# Substitutions in a minibinder against thioredoxin

Our target was thioredoxin from Betaproteobacteria.

Target sequence: MSDIPIMSEQIKNVSDASFEGDVLKSSQPVLVDYWAAWCGPCKMIAPILEEVASEYAGRLTVAKLNVDENQGTAAKYGIRGIPTLMLFKDGQAAATKVGALSKSQLTAFLDSAL

Starting binder, 77 residues: PNFILRFALAKTEEERKRVLVETAKYYIDILKKHGADPRFIDFAEENVKVYSEEDNPEYQLAFMLGLEEQAIKILAQ

Predicted complex (target, then binder):
Amino acid sequence: MSDIPIMSEQIKNVSDASFEGDVLKSSQPVLVDYWAAWCGPCKMIAPILEEVASEYAGRLTVAKLNVDENQGTAAKYGIRGIPTLMLFKDGQAAATKVGALSKSQLTAFLDSAL
Amino acid sequence: PNFILRFALAKTEEERKRVLVETAKYYIDILKKHGADPRFIDFAEENVKVYSEEDNPEYQLAFMLGLEEQAIKILAQ
Repeated sequence: MSDIPIMSEQIKNVSDASFEGDVLKSSQPVLVDYWAAWCGPCKMIAPILEEVASEYAGRLTVAKLNVDENQGTAAKYGIRGIPTLMLFKDGQAAATKVGALSKSQLTAFLDSAL
Repeated sequence: PNFILRFALAKTEEERKRVLVETAKYYIDILKKHGADPRFIDFAEENVKVYSEEDNPEYQLAFMLGLEEQAIKILAQ
């Protein structure tokens, strides 16, 4: 019997070039975190996103998009404040939260929108 | 100005917001003066609004520290 861990998941880094395939055409809902390296609150929610990626494995893909490197997508979705968390379902933005949030706020957001 | 100490000593939501806005104005002006990326300035100014409208001291502090770090880096160049 194999003891290989199967629940470990990496947060996916997406870009202007990969957004359609990785987010819009995904077979699962995708939570996109719009962030930048200079954003203090973005750094604070990073470990929370890692926990959620693990806990929601199989139900949700967690992705990150750097707004400094991917201005096209940021502009398309009107991203002004960061972090912004945007849930995509079936290729459409289904829910959005602007600003950092606690883990309990994030799981409540996801549970209500999934 | 010791913005972090003033923030820690603030006793009301309104005092925290005032320190946040003063901190942001101070460091954003430094960043503008020293040629920071205009896109960074735009996002920083929007985030002042985001965190001044919600009373979450931990996130407000993280935002203030991030601005300070960027200002220190640009002044060191």

All structures and effects on binding were computed, and none was tested by experiment.

## Trial 1: Y59I/F63M

With Y59I/F63M present, the binder's hold was predicted to loosen, so the starting sequence remained our working design. Both positions lay in binder helix 4. Y59 had rested against target M44, A100 and L101 and hydrogen-bonded to the L101 backbone, while F63 had touched target P41. The variant could not be placed reliably. Losing either ring, or the hydroxyl, might have been responsible.

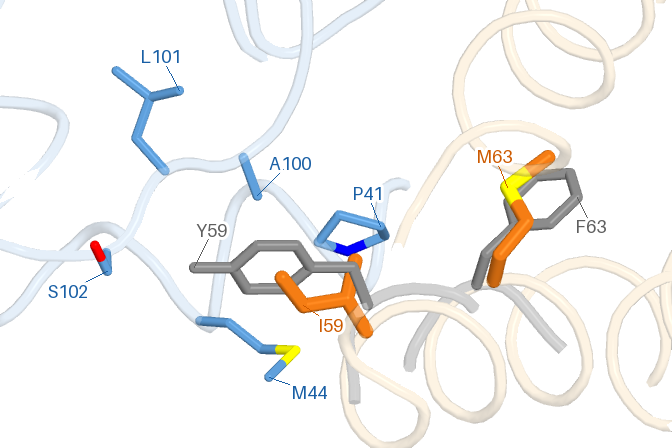
Y59I/F63M near target P41, M44, A100 and L101, with old side chains gray, new ones orange and target residues blue. Dashes in these pictures mark polar contacts in a single prediction; the discussion ignores those that don't recur across predictions.

## Trial 2: Q70E

Versus the working design, the Q70E variant was predicted to bind about equally well, and it was not kept. Glutamine and glutamate both lay against target W38 from helix 4. Their shapes are similar, so this contact probably depended little on charge.

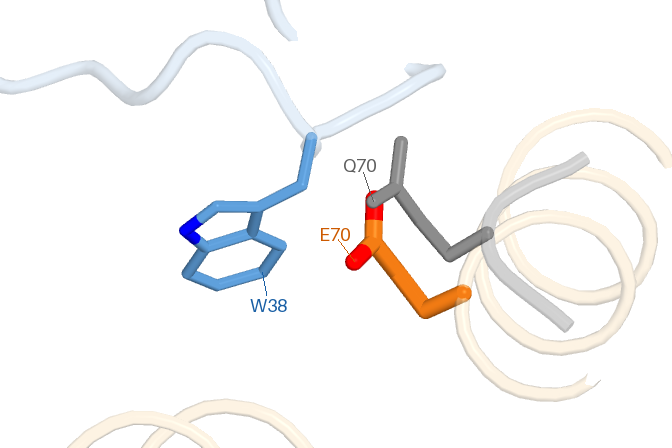
Q70E beside target W38.

## Trial 3: E46M

The computed verdict on E46M was essentially unchanged binding, and E46 stayed. This helix 3 glutamate had packed against target R80 and G81 and formed a salt bridge with R80. Methionine kept the packing without the charge. Perhaps the salt bridge was worth little, or nonpolar contact made up for it.

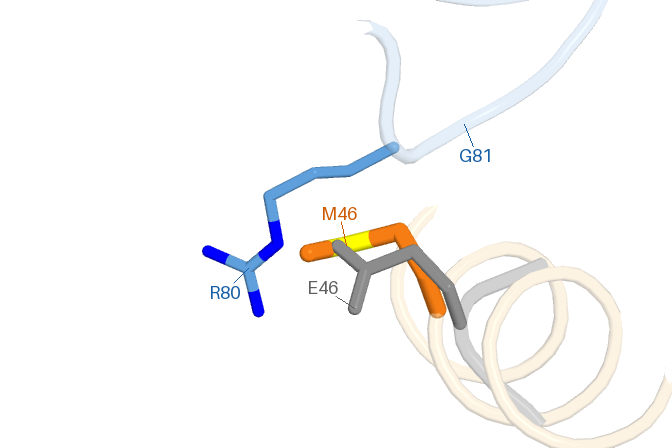
E46M beside target R80 and G81.

## Trial 4: F43Y

Basically, F43Y left predicted binding where it was, and it was not carried forward. From helix 3, F43 had nestled among target W38, V67, I79, R80 and I82, a largely hydrophobic patch. Tyrosine kept all of these but I82, which suggested that the shared ring did most of the work.

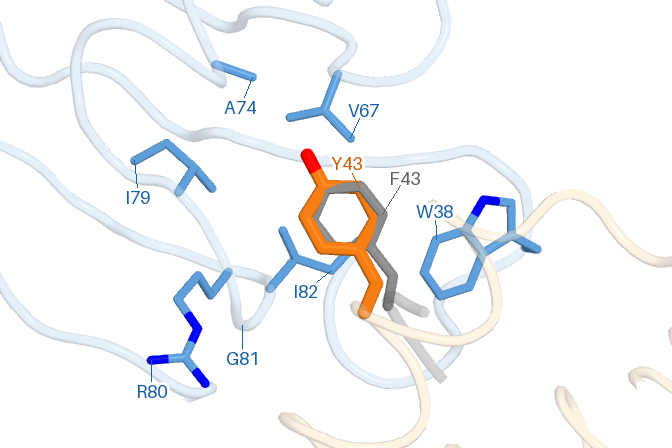
F43Y among target W38, V67, I79, R80 and I82.

## Trial 5: Y51R/E58W

Once Y51R/E58W was in place, the binder's grip was expected to weaken, and the pair was dropped. Y51, in helix 3, had leaned on target P41 and hydrogen-bonded to the backbone of I82 and A100. Binder E58, in helix 4, had only grazed target M44. No dependable complex emerged. Flexible, charged arginine may have replaced the ring poorly, but we could not separate that from the added bulk of tryptophan.

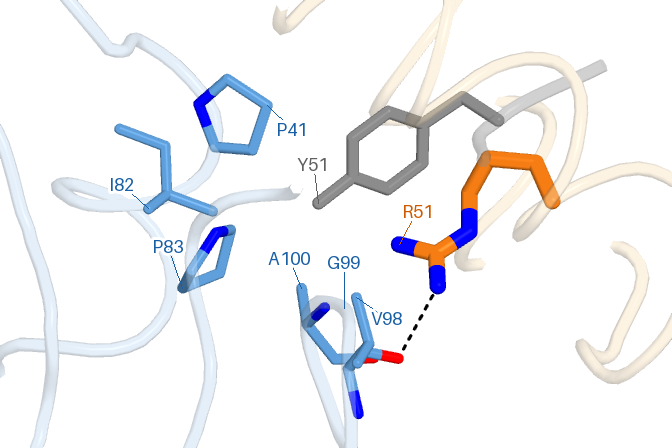
Y51R near target P41, I82 and A100.

## Trial 6: Y51Q/Y59G

Compared with the working design, Y51Q/Y59G was modeled as the weaker binder and was set aside. Its position on the target was uncertain. Both tyrosines had combined packing with hydrogen bonds to the target backbone. Glutamine has less reach, and glycine has no side chain and tends to destabilize helices, so either could have hurt.

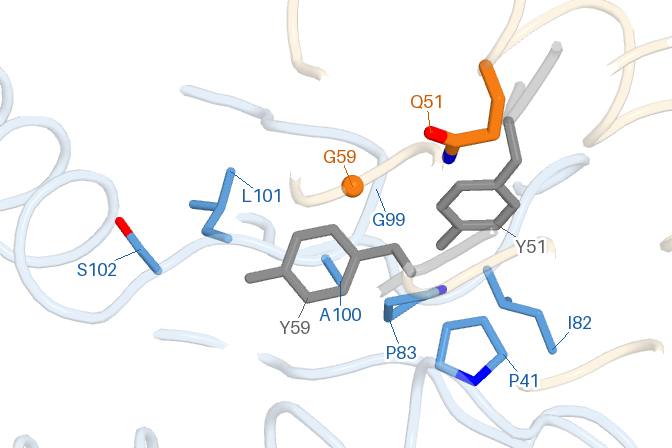
Y51Q/Y59G near target P41, I82, A100 and L101.

## Trial 7: F40Y

For F40Y, the predicted verdict was much the same binding, so F40 remained. Either ring reached target W38 from helix 3. Elsewhere, binder Y51 lost its hydrogen bond to the target I82 backbone, a hint that this particular bond was dispensable.

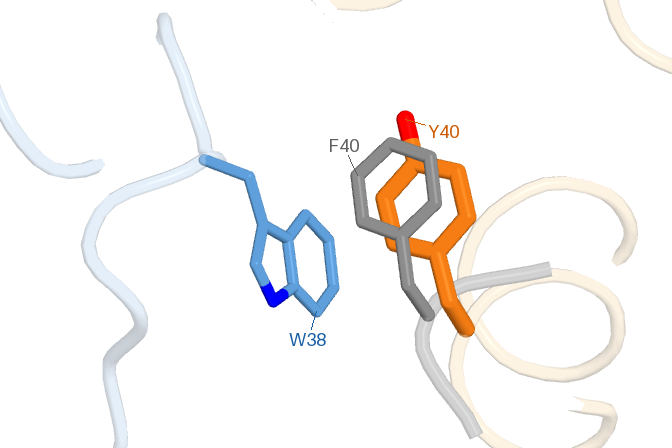
F40Y beside target W38.

## Trial 8: Y59N

Put simply, Y59N pushed predicted binding downward and was not kept. Here we had position 59 changed alone, and that was enough to leave the binder without a convincing placement. Asparagine can form hydrogen bonds, but it was probably too short and polar to cover target M44, A100 and L101 as tyrosine had.

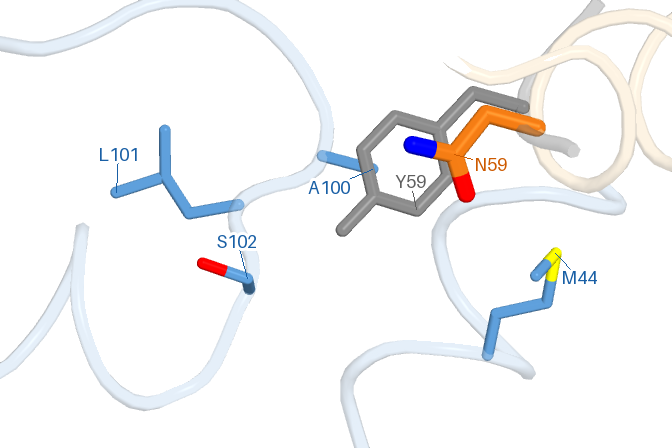
Y59N near target M44, A100, L101 and S102.

## Trial 9: F40M/Y51I

With F40M/Y51I present, the binder's hold was predicted to stay about level, and the working design did not change. I51 only brushed target P41 and lacked the tyrosine's backbone hydrogen bonds. M40, however, kept contact with target W38 and added D68, while binder A44, N47 and F63 also came against W38. Those gains may have offset the loss.

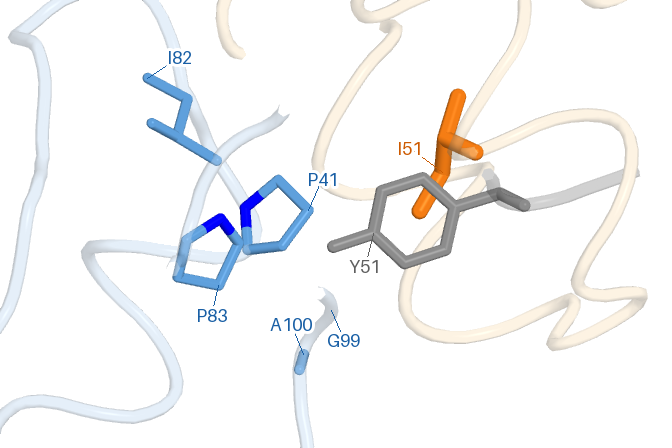
The Y51I substitution of this pair, near target P41, I82 and A100.

## Trial 10: F43W/G66L

Against the working design, F43W/G66L was predicted to bind more weakly and was discarded. F43 had occupied the patch beside target W38, and G66, in helix 4, had just skimmed that same tryptophan. Both substitutions added bulk, so crowding was plausible, but there was no trustworthy model of the complex to confirm it.

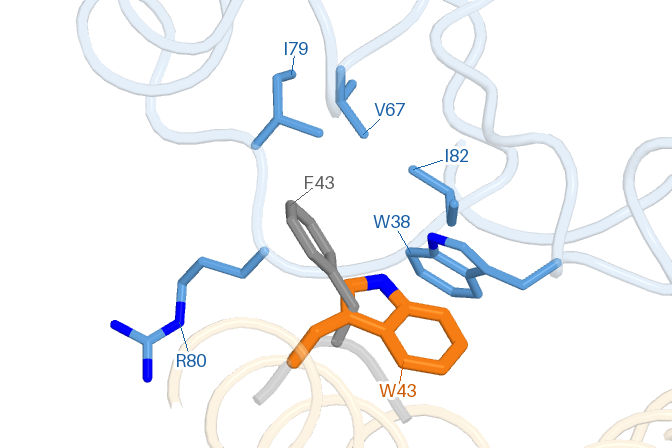
F43W among target W38, V67, I79, R80 and I82.

## Trial 11: Y51I

The verdict on Y51I alone was reduced binding in the prediction, so Y51 stayed. The variant found no well-defined fit. Isoleucine offered neither a flat ring for target P41 nor a hydroxyl for the I82 and A100 backbone. The same substitution had been tolerated in trial 9, so F40M had apparently compensated there.

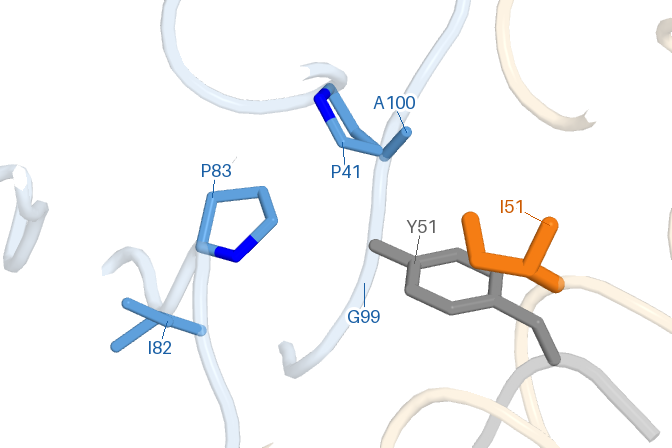
Y51I near target P41, I82 and A100.

## Trial 12: A44N

In short, A44N pushed predicted binding sharply upward, and this variant became the working design. The helix 3 alanine had made no lasting contact with the target, whereas asparagine reached target W38. A flat amide can lie against an indole ring, so it may have filled a gap beside binder F40 and F43. That contact alone did not clearly explain so large a gain.

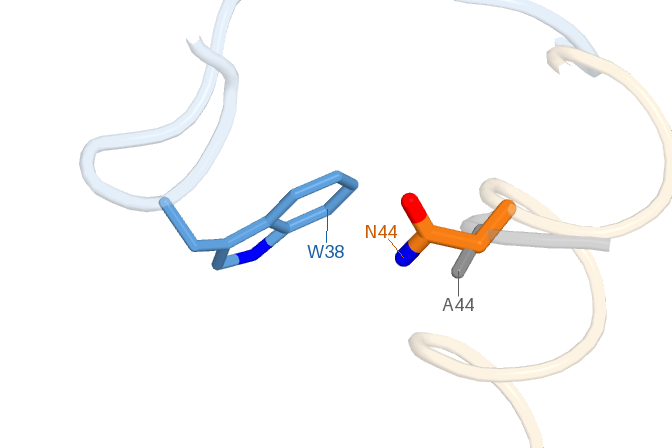
A44N beside target W38.

## Trial 13: E58M/F63L

With E58M/F63L added to the design now carrying N44, the hold was predicted to loosen greatly, and the pair was rejected. In helix 4, E58 had hardly met target M44, while F63 had lain against P41. The new contacts could not be established. Aromatic faces suit proline rings, so leucine may have been a poor stand-in, although F63 was never changed alone.

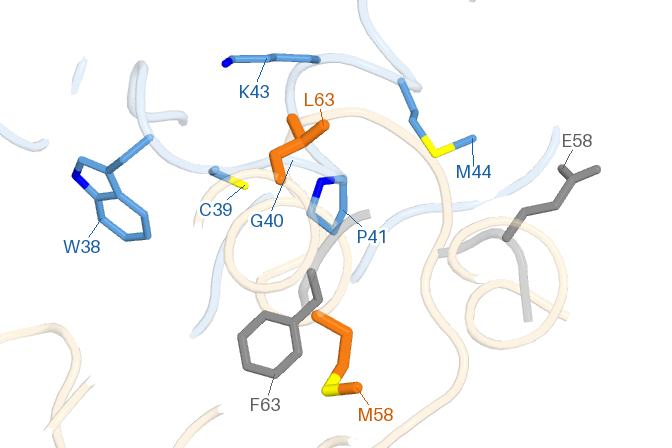
E58M/F63L laid onto the earlier design's pose, near target W38, G40, P41 and M44.

## Trial 14: V50Y/A62V

Versus the working design, V50Y/A62V was computed to be a far weaker binder and went no further. V50, in helix 3, had made only glancing contact with target V98 and G99. A62, in helix 4, had sat against target G40, P41 and M44. Either larger side chain might have propped the surfaces apart, though no reliable arrangement was available to check.

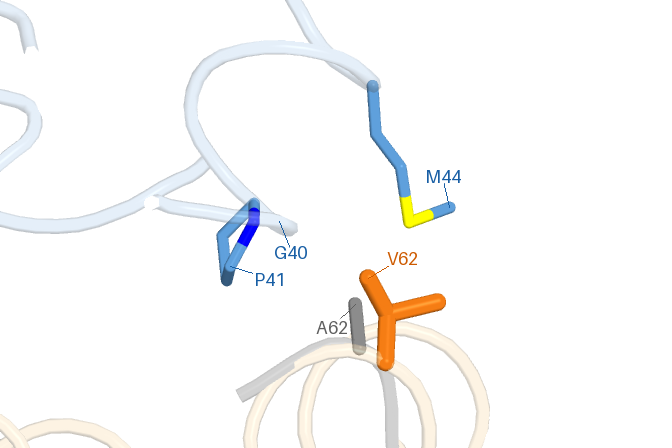
A62V near target G40, P41 and M44.

## Trial 15: E46R/F63V

The modeled verdict on E46R/F63V was greatly reduced binding, and neither substitution was kept. How the variant sat on the target was unresolved. Trial 3 had suggested that the salt bridge to target R80 was expendable, but arginine went further by introducing a like charge. Valine also removed the ring facing target P41. Repulsion, lost packing or both could have contributed.

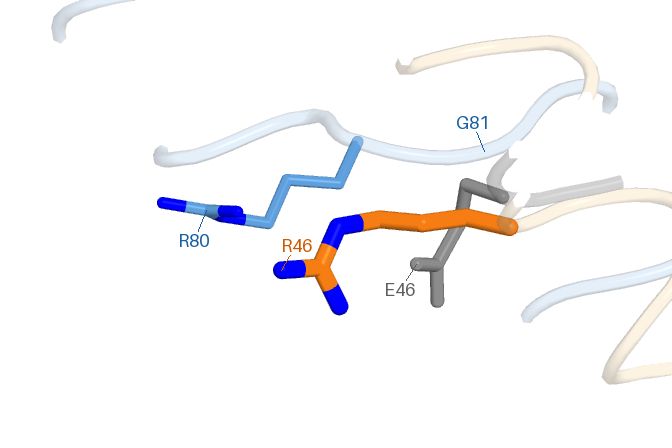
E46R beside target R80 and G81.

## Trial 16: Y51W

Basically, Y51W drove predicted binding far downward, so tyrosine stayed. In the working design, Y51 had touched target P41 and hydrogen-bonded to the A100 backbone. Tryptophan packed against P41, G99 and A100 but lost that bond.

The effects spread. Binder F43 gained target G81, binder Y59 exchanged target L101 for P41 and I45, and binder N44 lost target W38. The larger ring seemed to shift the interface, and the added contacts did not repay the cost.

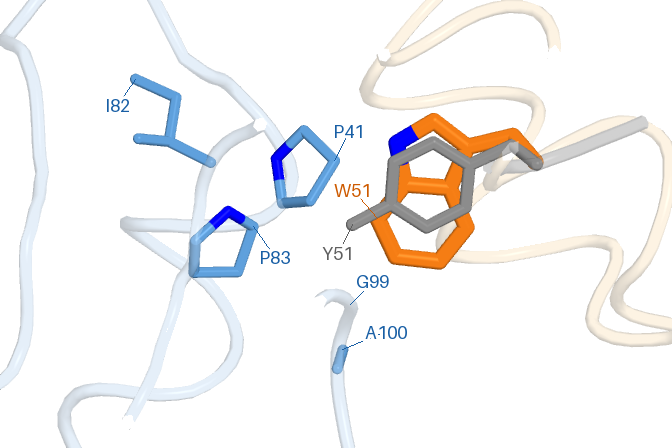
Y51W near target P41, G99 and A100.

## Trial 17: Y59E

With Y59E present, the binder's grip was expected to slacken severely, and the substitution was dropped. Y59 had covered target M44, A100 and L101, with hydrogen bonds in this design to the backbone of L101 and S102. The variant gave no credible bound structure. As with asparagine, losing the ring probably mattered, and a charge would have been costly to bury on this nonpolar surface.

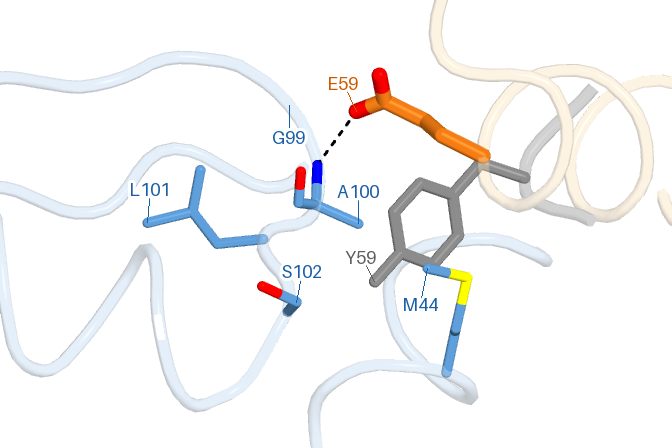
Y59E near target M44, A100, L101 and S102.

## Trial 18: Y59M/A62S

Next to the working design, Y59M/A62S was predicted to be the weaker binder and was not adopted. M59 touched target P41, M44 and A100 but gave up L101 and the backbone hydrogen bonds. S62 kept alanine's contacts and added a hydrogen bond to the target G40 backbone. Meanwhile, binder Y51 lost its bond to target A100. The losses apparently outweighed the gains.

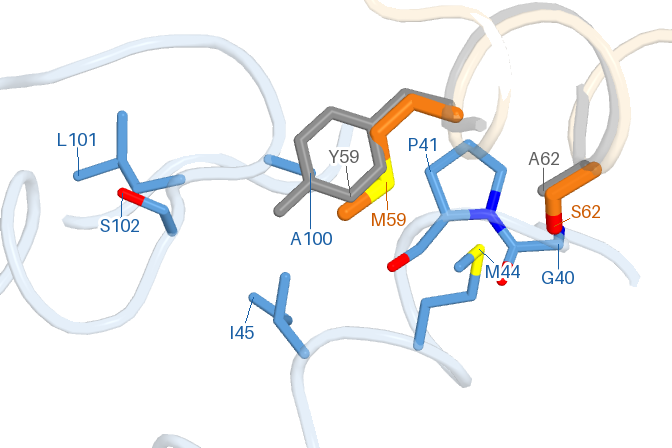
Y59M/A62S near target G40, P41, M44, A100 and L101.

## Trial 19: V19I/E54Q

The computed verdict on V19I/E54Q was improved binding, and both substitutions entered the working design. Position 19, in helix 2, had no persistent target contact before or after. E54, in a binder loop, had none either, but Q54 hydrogen-bonded to the target A100 backbone. An amide can donate a hydrogen bond where a carboxylate cannot, which offered one explanation. Still, I19 might have helped within the binder's fold, and we could not divide the credit.

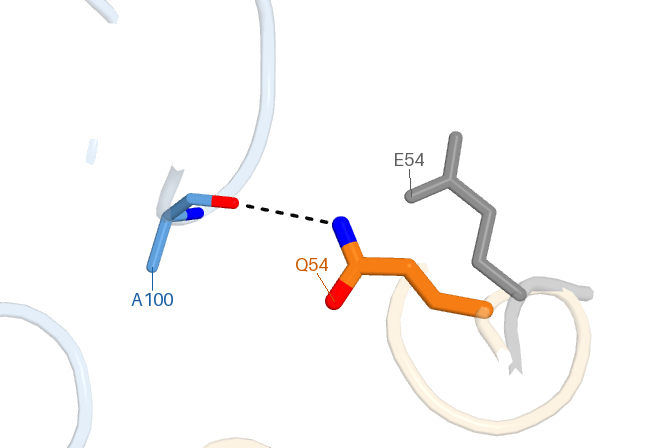
E54Q beside target A100.

## The design carrying V19I/A44N/E54Q

The best design overall carried V19I/A44N/E54Q and was predicted to bind far better than the start.

Final sequence: PNFILRFALAKTEEERKRILVETAKYYIDILKKHGADPRFIDFNEENVKVYSEQDNPEYQLAFMLGLEEQAIKILAQ

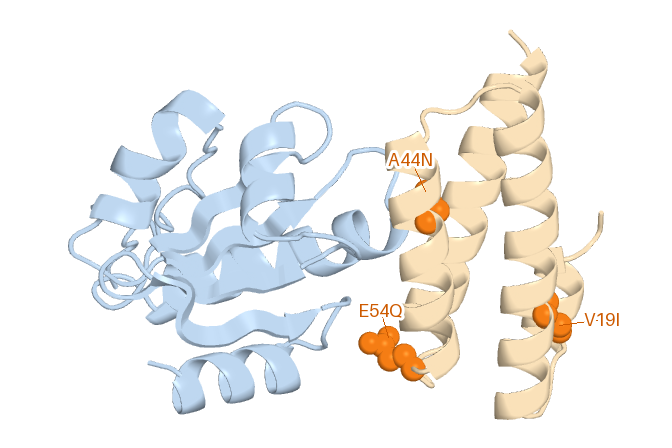
The final complex, with the target pale blue, the binder pale orange and the side chains changed by V19I/A44N/E54Q as orange spheres.

So what did this target want? The predictions favored surrounding target W38 with binder F40, F43, N44 and Q70, and asparagine at 44 gave the clearest gain. Tyrosine was tolerated at 40 or 43, and glutamate at 70. They also favored tyrosines at binder 51 and 59, each pairing a ring for packing with a hydroxyl for the target backbone at A100 or L101. The amides of binder N47 and Q54 bonded to the backbone of target I82 and A100, while the small A62 and aromatic F63 covered target P41, although none of these was varied alone.

Opposite target R80, binder position 46 accepted glutamate or methionine. Positive charge nearby looked less suitable, and binder K49 remained close to R80 as an untested liability.

The predictions argued against replacing either tyrosine, whether with smaller or charged side chains or, at 51, with tryptophan. Only Y51I accompanied by F40M broke even. Less certainly, because the evidence came from pairs, they also disfavored removing the ring at 63 or adding much bulk at 43, 50, 62 or 66.